Side-chain swaps in a nanobody against a Sphingomonas DUF1318 domain-containing protein

Target, the DUF1318 domain-containing protein: MIRWAGLLLAAVAGAAVAQGAYFDARAAGQVGERFDGYLGYTQVQPSPRARAQTETINIRRRALYSDLAQRRGASPSEVGITAGCTLLGRVAVGESYMLADGQWRRRSAGQPAPVPDYCTGG

Starting binder, a 116-residue nanobody (VHH): QLQLVESGGGLVQAGGSMRLSCAASGSTSFIGMGWHRQAPGKQRELVAAILGSGIYYDDSVKGRFTISRDNTKNTVYLQMNSLKVEDTAVYYCARLIDPRDFKFYWGQGTQVTVSS

The predicted pose of the binder on its target:
């Protein structure tokens, strides 16, 4: 119990540090939200730390989307695209995003969150 | 109320081509329209979708399938080329409606059977 609790606290502290560092890479526009509900890289060679943080989140998202798809009689891809609508609404100024056209963009000051029209039914 | 009617399915030999149509009635745009398929005993999968100015394709159909729309006819098409036996499924046209509750409108579906 205490050894597991100590390992969990160290792993959580490591994950918290990784999430703090991940915020830096995301804030710098090096990692961004894709329309399909997954994080992606805007750079050819992301740092090992940015890769580890991003892959950890994407693994968790993949599991969540698969579980929700099974419960709702949907596909994981349509769950991911649907979750992408919410996640794109949370893109902060200075962060990067990619819509279904495959192009990376950065949210600028004065621009509303980049929620596509299909996310509201037109 | 939105109604979606699929047509164009049938039997086709592997390597063949087929075009599915989805006629929409009611006052809706085609911004979030897509094609799904479900084979017996398998989970439903998103095949292709028109998502604003972009288009999504499942990796298993990229380069073989093409989604398009004709706004004057309120119709979305799925052109399927180089068909494989594993493409056998009921194909559904669907509209993505509300991401917060994962609600979709579905057509009746059209059977596509690809024989070897």
């Amino acid at each position: 119990m205490i050894r597991w609790a100590g390992l969990l606290l160290a792993a959580v502290a490591g994950a918290a540090v990784a999430q703090g560092a991940y915020f830096d890479a995301r804030a710098a526009g090096q990692v961004g939200e894709r329309f399909d509900g997954y994080l992606g890289y805007t750079q050819v060679q992301p740092s090992p730390r940015a890769r580890a943080q991003t892959e950890t989140i994407n693994i968790r998202r993949r599991a969540l989307y698969s579980d929700l798809a099974q419960r709702r009689g949907a596909s994981p891809s349509e769950v991911g695209i649907t979750a992408g609508c919410t996640l794109l609404g949370r893109v902060a100024v200075g962060e990067s995003y990619m819509l279904a056209d495959g192009q990376w963009r950065r949210r600028s000051a004065g621009q509303p969150a980049p929620v596509p029209d299909y996310c509201t039914g037109g | 109320q939105l109604q979606l009617v699929e047509s164009g399915g049938g039997l086709v030999q592997a390597g063949g081509s087929m075009r599915l149509s989805c006629a929409a009635s009611g006052s809706t745009s085609f911004i979030g329209m897509g094609w799904h398929r479900q084979a017996p005993g398998k989970q439903r999968e998103l095949v292709a979708a028109i998502l604003g100015s972009g288009i999504y394709y499942d990796d298993s159909v990229k380069g073989r399938f093409t989604i398009s729309r004709d706004n004057t006819k309120n119709t979305v098409y799925l052109q399927m080329n180089s068909l494989k036996v594993e493409d056998t499924a009921v194909y559904y046209c669907a509209r993505l409606i509300d991401p917060r509750d994962f609600k979709f409108y579905w057509g009746q579906g059209t059977q596509v059977t690809v024989s070897s």

The site lay mostly on helices, including target Ser77, Glu78, Ile81, Thr82, Cys85 and Asp117 to Cys119, with loops adding Phe35, Ala74, Ser75 and Ala100. Numbering is sequential along each chain and follows no antibody scheme.

In the starting binder's CDR2, Leu51 sat among target Phe35, Ile81, Ala100 and Tyr118, while Tyr56 lay against target Phe35 and hydrogen-bonded to Ser77. Ile31 of CDR1 met target Asp117 and Tyr118. CDR3 covered target Glu78, Thr82, Cys85 and Cys119, and the framework hydrogen-bonded to target Ala74, Ser75 and Glu78.

All structures and binding outcomes here were computed, and none was measured. Each design was built on and compared with the best so far, called the incumbent.

1. Bearing Leu51Ile and Lys103Glu, the binder was predicted to bind much less strongly than the start, which remained the incumbent. Binder Leu51 had occupied a largely hydrophobic patch, whereas Lys103 in CDR3 had no lasting contact. The variant could not be placed reliably on the target. Isoleucine branches closer to the backbone than leucine and may have fitted the patch poorly, though the charge reversal could also have mattered.

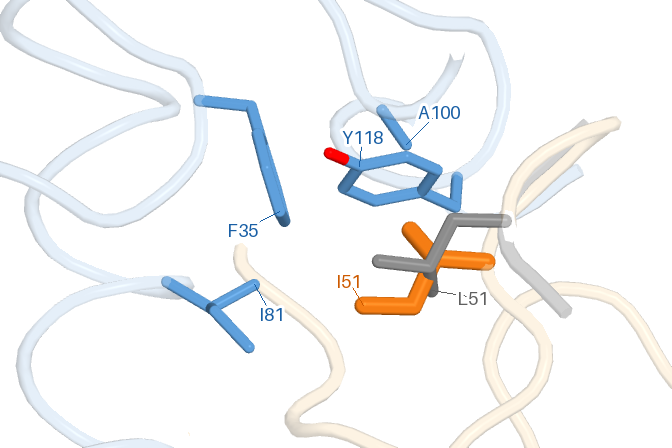
Leu51Ile, with the old side chain gray, the new one orange, and target Phe35, Ile81, Ala100 and Tyr118 blue. Here and below, any dashes link polar atoms that lie close in one sampled model; a bond that most other predictions lack is treated as absent in the text.

2. Leu51Ile with Asp101Ser made for a far looser binder than the incumbent, by prediction. Binder Asp101 in CDR3 had held no steady contact, and again no dependable binding mode emerged. Two similar failures with different partners cast suspicion on the shared swap, without isolating it.

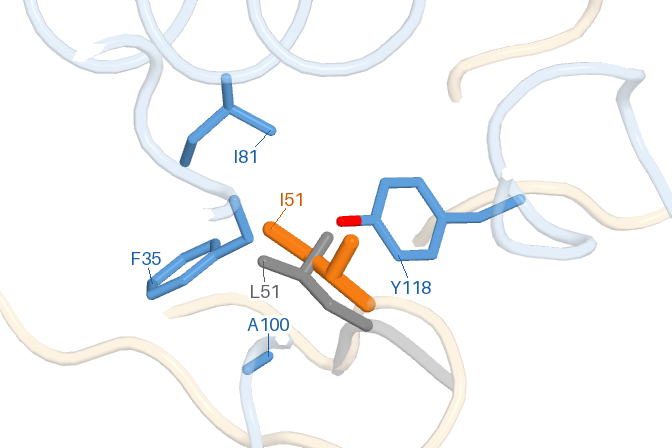
Leu51Ile, with the variant laid onto the earlier pose, among target Phe35, Ile81, Ala100 and Tyr118.

3. The Ile55Thr and Phe104Asn variant was expected to bind more avidly than the incumbent, and replaced it. Binder residue 55 in CDR2 only grazed target Ala100, before and after. In CDR3, Phe104 had rested against target Glu78; Asn104 scarcely reached it, while the backbone of binder Ile97 gained a hydrogen bond to that glutamate. Removing the ring may have given the carboxylate access to a polar partner, but neither swap could be credited alone.

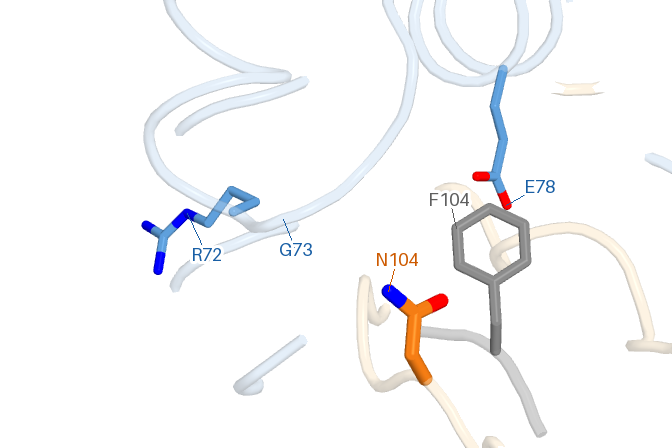
Phe104Asn, with the old binder laid onto the new pose, near target Arg72, Gly73 and Glu78.

4. The Arg100Gln and Asp101Ile variant was predicted to gain affinity, and both CDR3 swaps were carried forward. Binder Arg100 had brushed target Arg3, Gly6, Thr120 and Gly121; Gln100 had no regular partner, and Ile101 just reached target Trp4. The pose shifted, parting binder Ile31 from target Tyr118 and binder Phe102 from target Leu9. These contacts did not explain the gain.

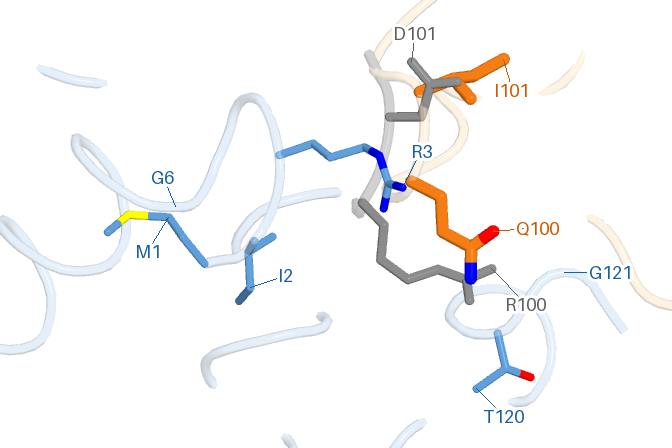
Arg100Gln and Asp101Ile, with target Met1, Ile2, Arg3, Gly6, Thr120 and Gly121.

5. In the modelled complex, the Leu51Phe and Gly54Ile variant bound far less favorably than the incumbent and was dropped. With both swaps in CDR2, it found no convincing pose. Phenylalanine may have been too bulky for leucine's place in the hydrophobic patch. Binder Gly54, which had skimmed target Ala100 and Asp101, may also have had little room for a side chain.

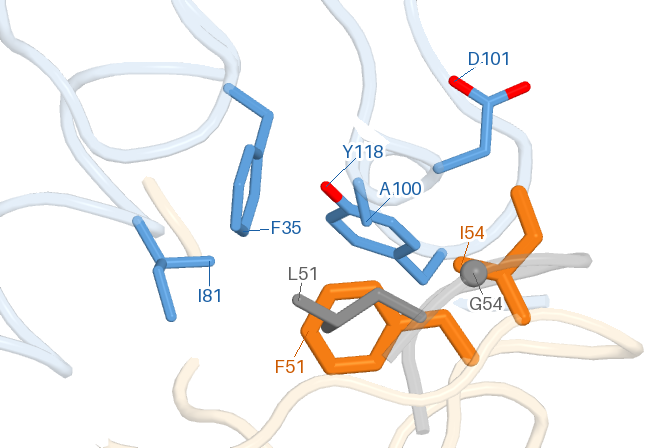
Leu51Phe and Gly54Ile, with target Phe35, Ile81, Ala100, Asp101 and Tyr118.

6. For predicted binding, Gly54Arg with Asn104Phe was strongly detrimental, and the incumbent stood. The variant's position on the target was uncertain. Binder Asn104 had no stable contact by this stage, and phenylalanine there had been compatible with the starting pose. That hinted at a cost of replacing the small, flexible glycine beside the target's Ala100 loop.

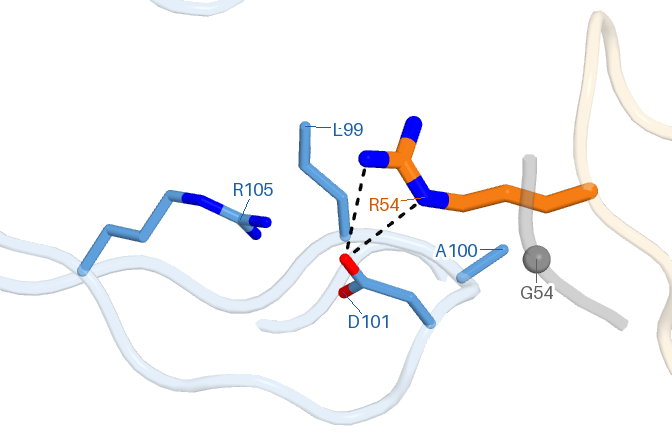
Gly54Arg beside target Leu99, Ala100, Asp101 and Arg105.

7. Carrying Leu51Ile and Gly54Arg, the binder was computed to bind much less strongly, and neither swap was kept. Arginine might in principle have paired with nearby target Asp101, but no trustworthy pose supported that. Each CDR2 swap had already appeared in a poorly ranked design, and their effects could not be separated here.

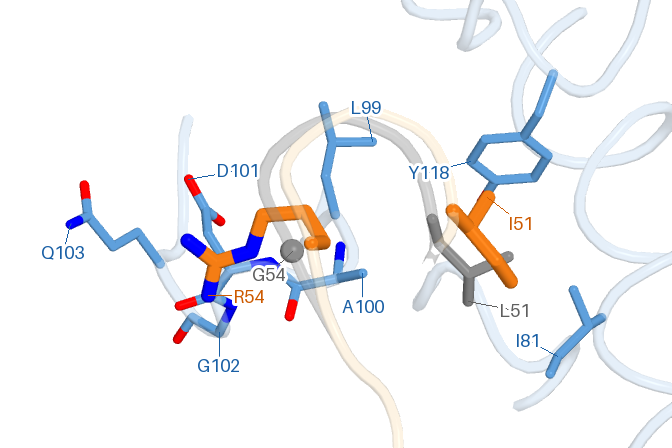
Leu51Ile and Gly54Arg, with the variant laid onto the earlier pose, near target Ile81, Leu99 to Gln103, and Tyr118.

8. Thr55Ile with Ile101Ser gave a looser predicted binder than the incumbent and was set aside. Binder residue 55 still grazed target Ala100, while Ser101 lost the faint touch on target Trp4. Elsewhere, binder Tyr56 stopped packing against target Ser77 and Ile81, although binder Ile31 regained target Tyr118. Poorer seating of the tyrosine was a plausible cause, traceable to neither swap alone.

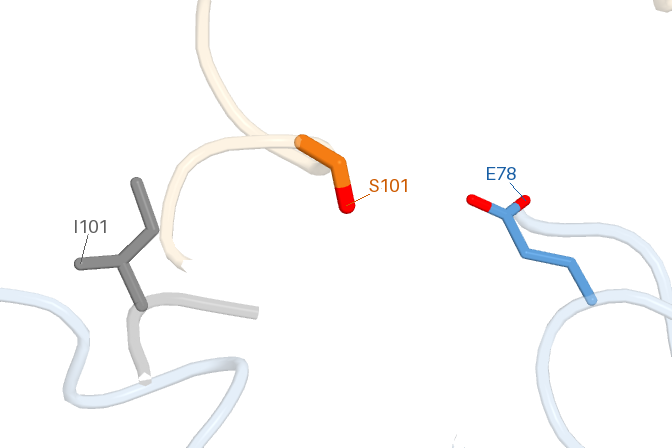
Ile101Ser, with the old binder laid onto the new pose, and target Glu78.

9. The Tyr56Val and Leu96Arg variant was expected to bind far less avidly than the incumbent, which stayed. Binder Tyr56 had spanned target Phe35, Ser77 and Ile81 and hydrogen-bonded to Ser77; valine reached only Phe35. In CDR3, Arg96 traded leucine's packing against target Glu78 for a hydrogen bond to Thr82. Binder Leu51 also lost target Ala100. New contacts from binder Ile31 and Pro99 to target Tyr118 and Cys119 apparently did not compensate.

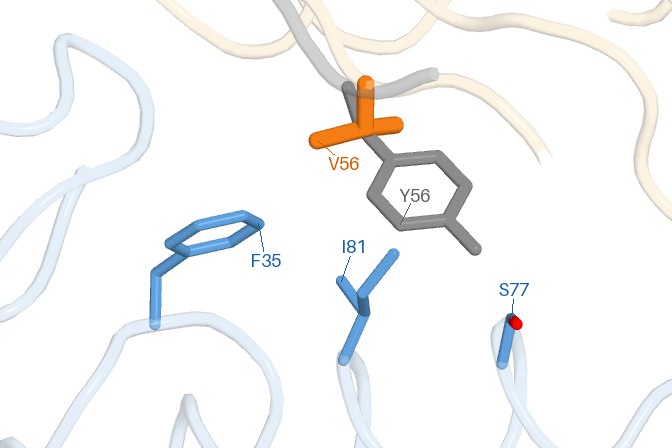
Tyr56Val with target Phe35, Ser77 and Ile81.

10. The Leu51Ile and Asn104Phe variant was predicted to lose much of the incumbent's affinity and was discarded. No reliable complex was available to inspect. Binder Leu51 had been lodged in the hydrophobic patch while Asn104 had no steady partner, which made position 51 the likelier source of trouble.

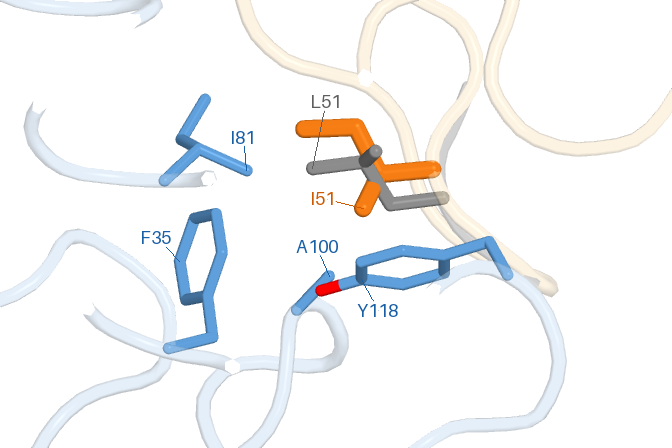
Leu51Ile among target Phe35, Ile81, Ala100 and Tyr118.

11. Modelled with the target, the Leu51Ile and Gln100Gly variant bound far less favorably, leaving the incumbent in place. Binder Ile51 kept target Phe35, Ala100 and Tyr118 but lost Ile81, consistent with a shape mismatch. Binder residue 100 had no lasting contact in either form, though glycine could have loosened CDR3. The drop came despite added packing of binder Ile31 against target Tyr118 and binder Ile101 against target Glu78.

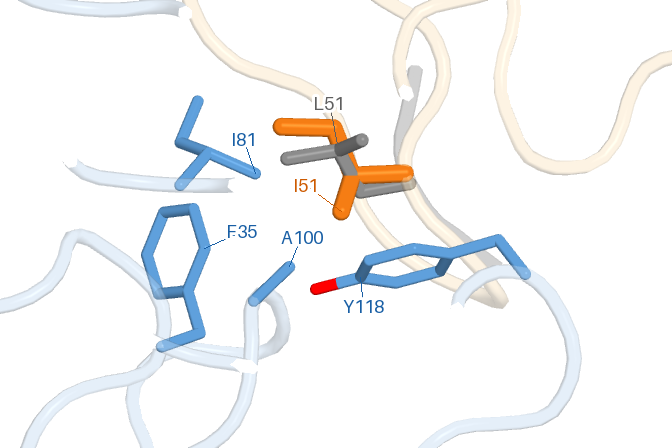
Leu51Ile with target Phe35, Ile81, Ala100 and Tyr118.

12. For computed binding, Arg95Gln with Leu96Tyr was severely detrimental, and the pair was rejected. At the start of CDR3, Arg95 had lightly touched target Glu78 and Gly121, and Leu96 had leaned on that glutamate. The variant had no well-defined pose. Losing a positive charge near the acid, or crowding it with a ring, could each have contributed.

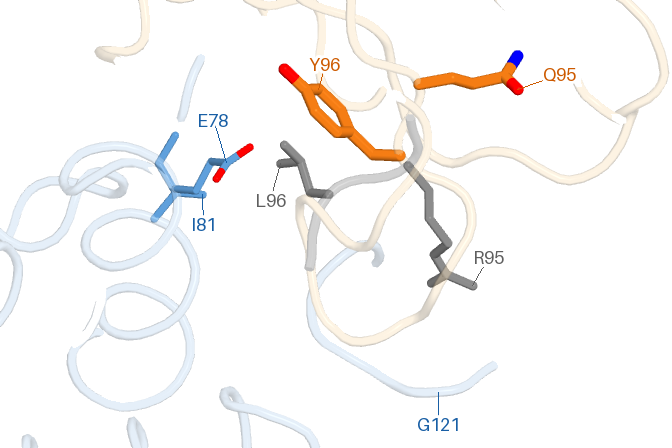
Leu96Tyr and Arg95Gln, with target Glu78, Ile81 and Gly121.

13. With Tyr56Ile and Ile101Thr, the binder was predicted to bind much less strongly, and the incumbent held. Binder Ile56 met target Phe35 and Ala100 but gave up Ser77 and Ile81, while binder Thr101 grazed target Ile2 instead of Trp4. Framework Leu46 lost its backbone hydrogen bond to target Ser75, though packing was added at target Glu78 and Tyr118. Like valine, isoleucine seemed unable to bridge from target Phe35 to the helix.

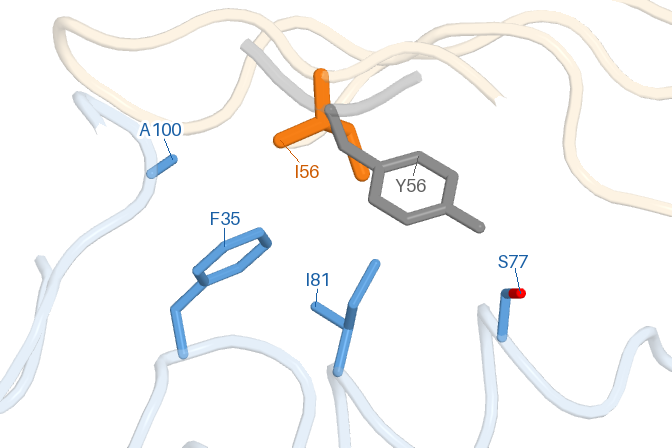
Tyr56Ile with target Phe35, Ser77, Ile81 and Ala100.

14. Leu51Ile with Asn104Arg made the modelled binder far looser than the incumbent, so neither was retained. Binder Ile51 kept all of leucine's partners, Arg104 formed a salt bridge with target Glu78, and binder Ile101 packed against the same glutamate. The visible loss was between binder Tyr56 and target Ile81. The contacts poorly explained so large a drop, and an attractive charge pair did not prevent it.

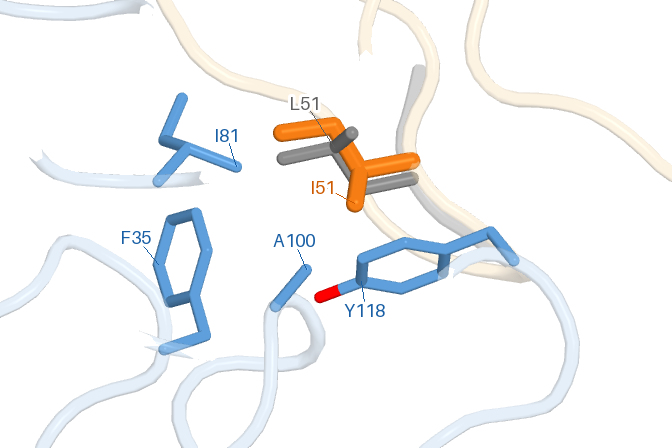
Leu51Ile beside target Phe35, Ile81, Ala100 and Tyr118.

15. The Leu51Ile and Ile97Leu variant was expected to bind far less avidly than the incumbent and was not kept. In CDR3, Leu97 retained isoleucine's contact with target Thr82 and added Glu78. Binder Ile51 lost target Ile81, as in design 11. Both swaps exchanged isomers, so side-chain shape probably mattered more than hydrophobicity.

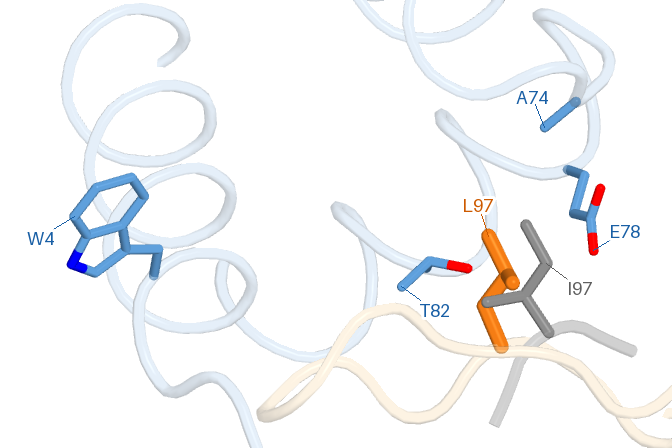
Ile97Leu with target Trp4, Ala74, Glu78 and Thr82.

16. The Gly32Tyr and Ile97Tyr variant was predicted to lose affinity sharply, and the incumbent remained. In CDR1, Tyr32 pressed against target Tyr118, which glycine had hardly reached. Binder Tyr97 spread beyond target Thr82 to Arg72, Ala74 and Glu78, with a backbone hydrogen bond to Glu78. However, the pose moved, and binder Leu46 lost its backbone hydrogen bond to target Ser75. The rings may have won local contacts at the expense of overall fit.

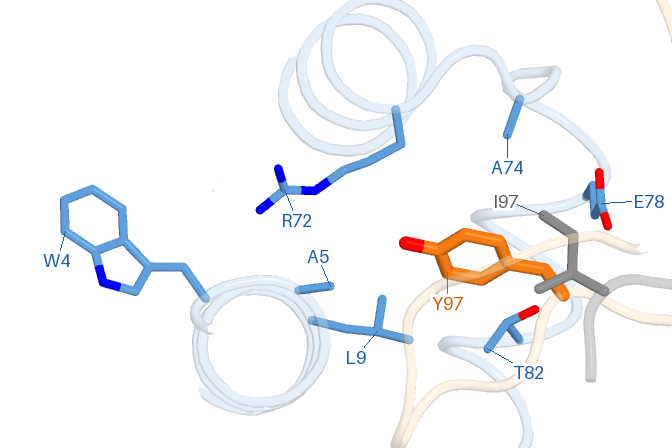
Ile97Tyr with target Trp4, Ala5, Leu9, Arg72, Ala74, Glu78 and Thr82.

17. In the computed complex, the Thr28Ile and Tyr56Trp variant bound more favorably and became the incumbent. Residue 28 in CDR1 had no steady contact before or after. Binder Trp56 covered target Phe35, Ser77 and Ile81 as tyrosine had, but without the hydrogen bond to Ser77, which therefore seemed dispensable. The broader ring may have packed better, although a contribution from binder Ile28 could not be excluded.

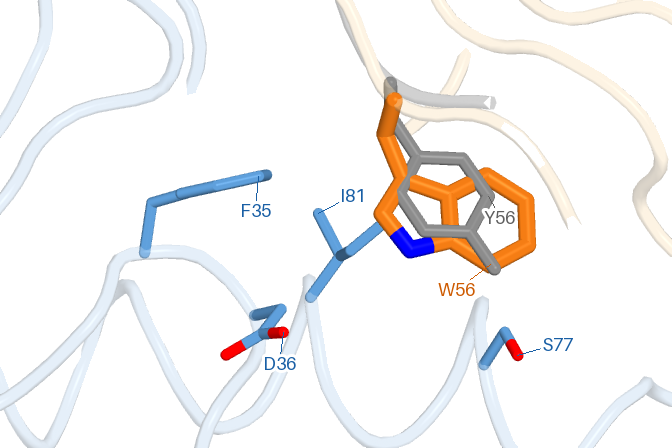
Tyr56Trp with target Phe35, Asp36, Ser77 and Ile81.

18. For predicted binding, Gly54Arg with Ile97Leu was strongly detrimental, and the incumbent was unchanged. Binder Arg54 packed against target Ala100 and Asp101, which glycine had only skimmed, but the pose shifted and binder Thr55 lost its backbone-to-backbone hydrogen bond with target Ala100. Binder Ile97 had by now reached target Ile81, Thr82, Cys85 and Tyr118; leucine kept only Thr82. Binder Trp56 also lost target Ile81. Either swap could have unseated the hydrophobic center of the interface.

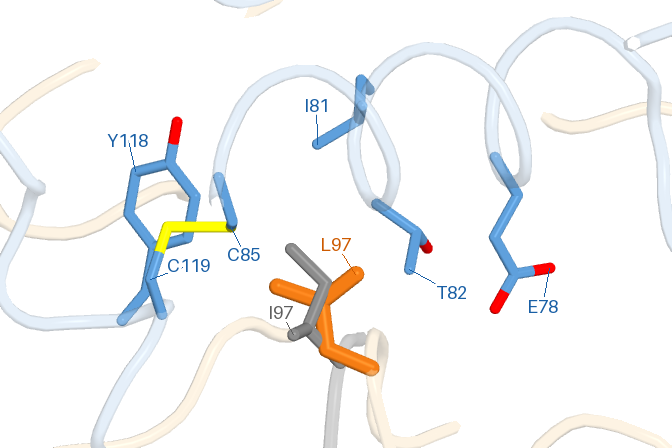
Ile97Leu with target Glu78, Ile81, Thr82, Cys85, Tyr118 and Cys119.

The best overall was design 17, carrying Thr28Ile, Ile55Thr, Tyr56Trp, Arg100Gln, Asp101Ile and Phe104Asn. It was predicted to bind far better than the start, and its interface was modelled with confidence.

Final sequence: QLQLVESGGGLVQAGGSMRLSCAASGSISFIGMGWHRQAPGKQRELVAAILGSGTWYDDSVKGRFTISRDNTKNTVYLQMNSLKVEDTAVYYCARLIDPQIFKNYWGQGTQVTVSS

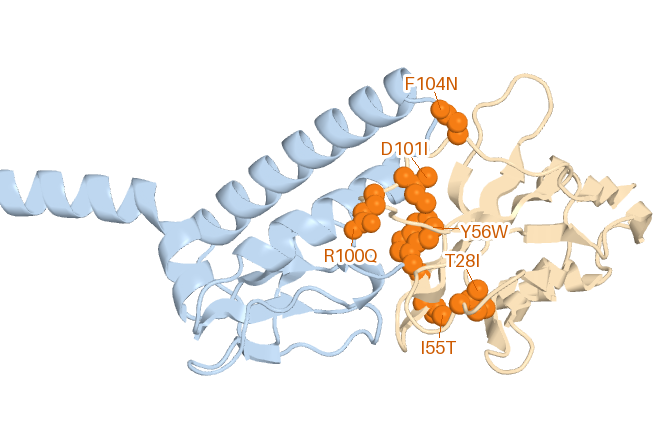
The whole final complex, with the target pale blue, the binder pale orange and the side chains that differ from the start as orange spheres.

The predictions favored a binder closely fitted to the hydrophobic surface around target Ile81. Three binder residues converged there: Leu51, also meeting target Phe35, Ala100 and Tyr118; a large aromatic at 56, tryptophan in the best design, also meeting target Phe35 and Ser77; and Ile97, also meeting target Thr82, Cys85 and Tyr118. Around them, binder Leu46 lay against target Ser77 and Glu78, binder Leu96 against target Glu78, and the backbone of binder Thr55 paired with that of target Ala100.

The predictions disfavored binders with isoleucine or phenylalanine at 51, a bulky replacement for Gly54, valine or isoleucine at 56, arginine or tyrosine at 96, or leucine or tyrosine at 97. Because swaps always came in pairs, these preferences remained inferences, best supported at position 51. Extra contacts, even a salt bridge to target Glu78, did not rescue designs carrying those swaps.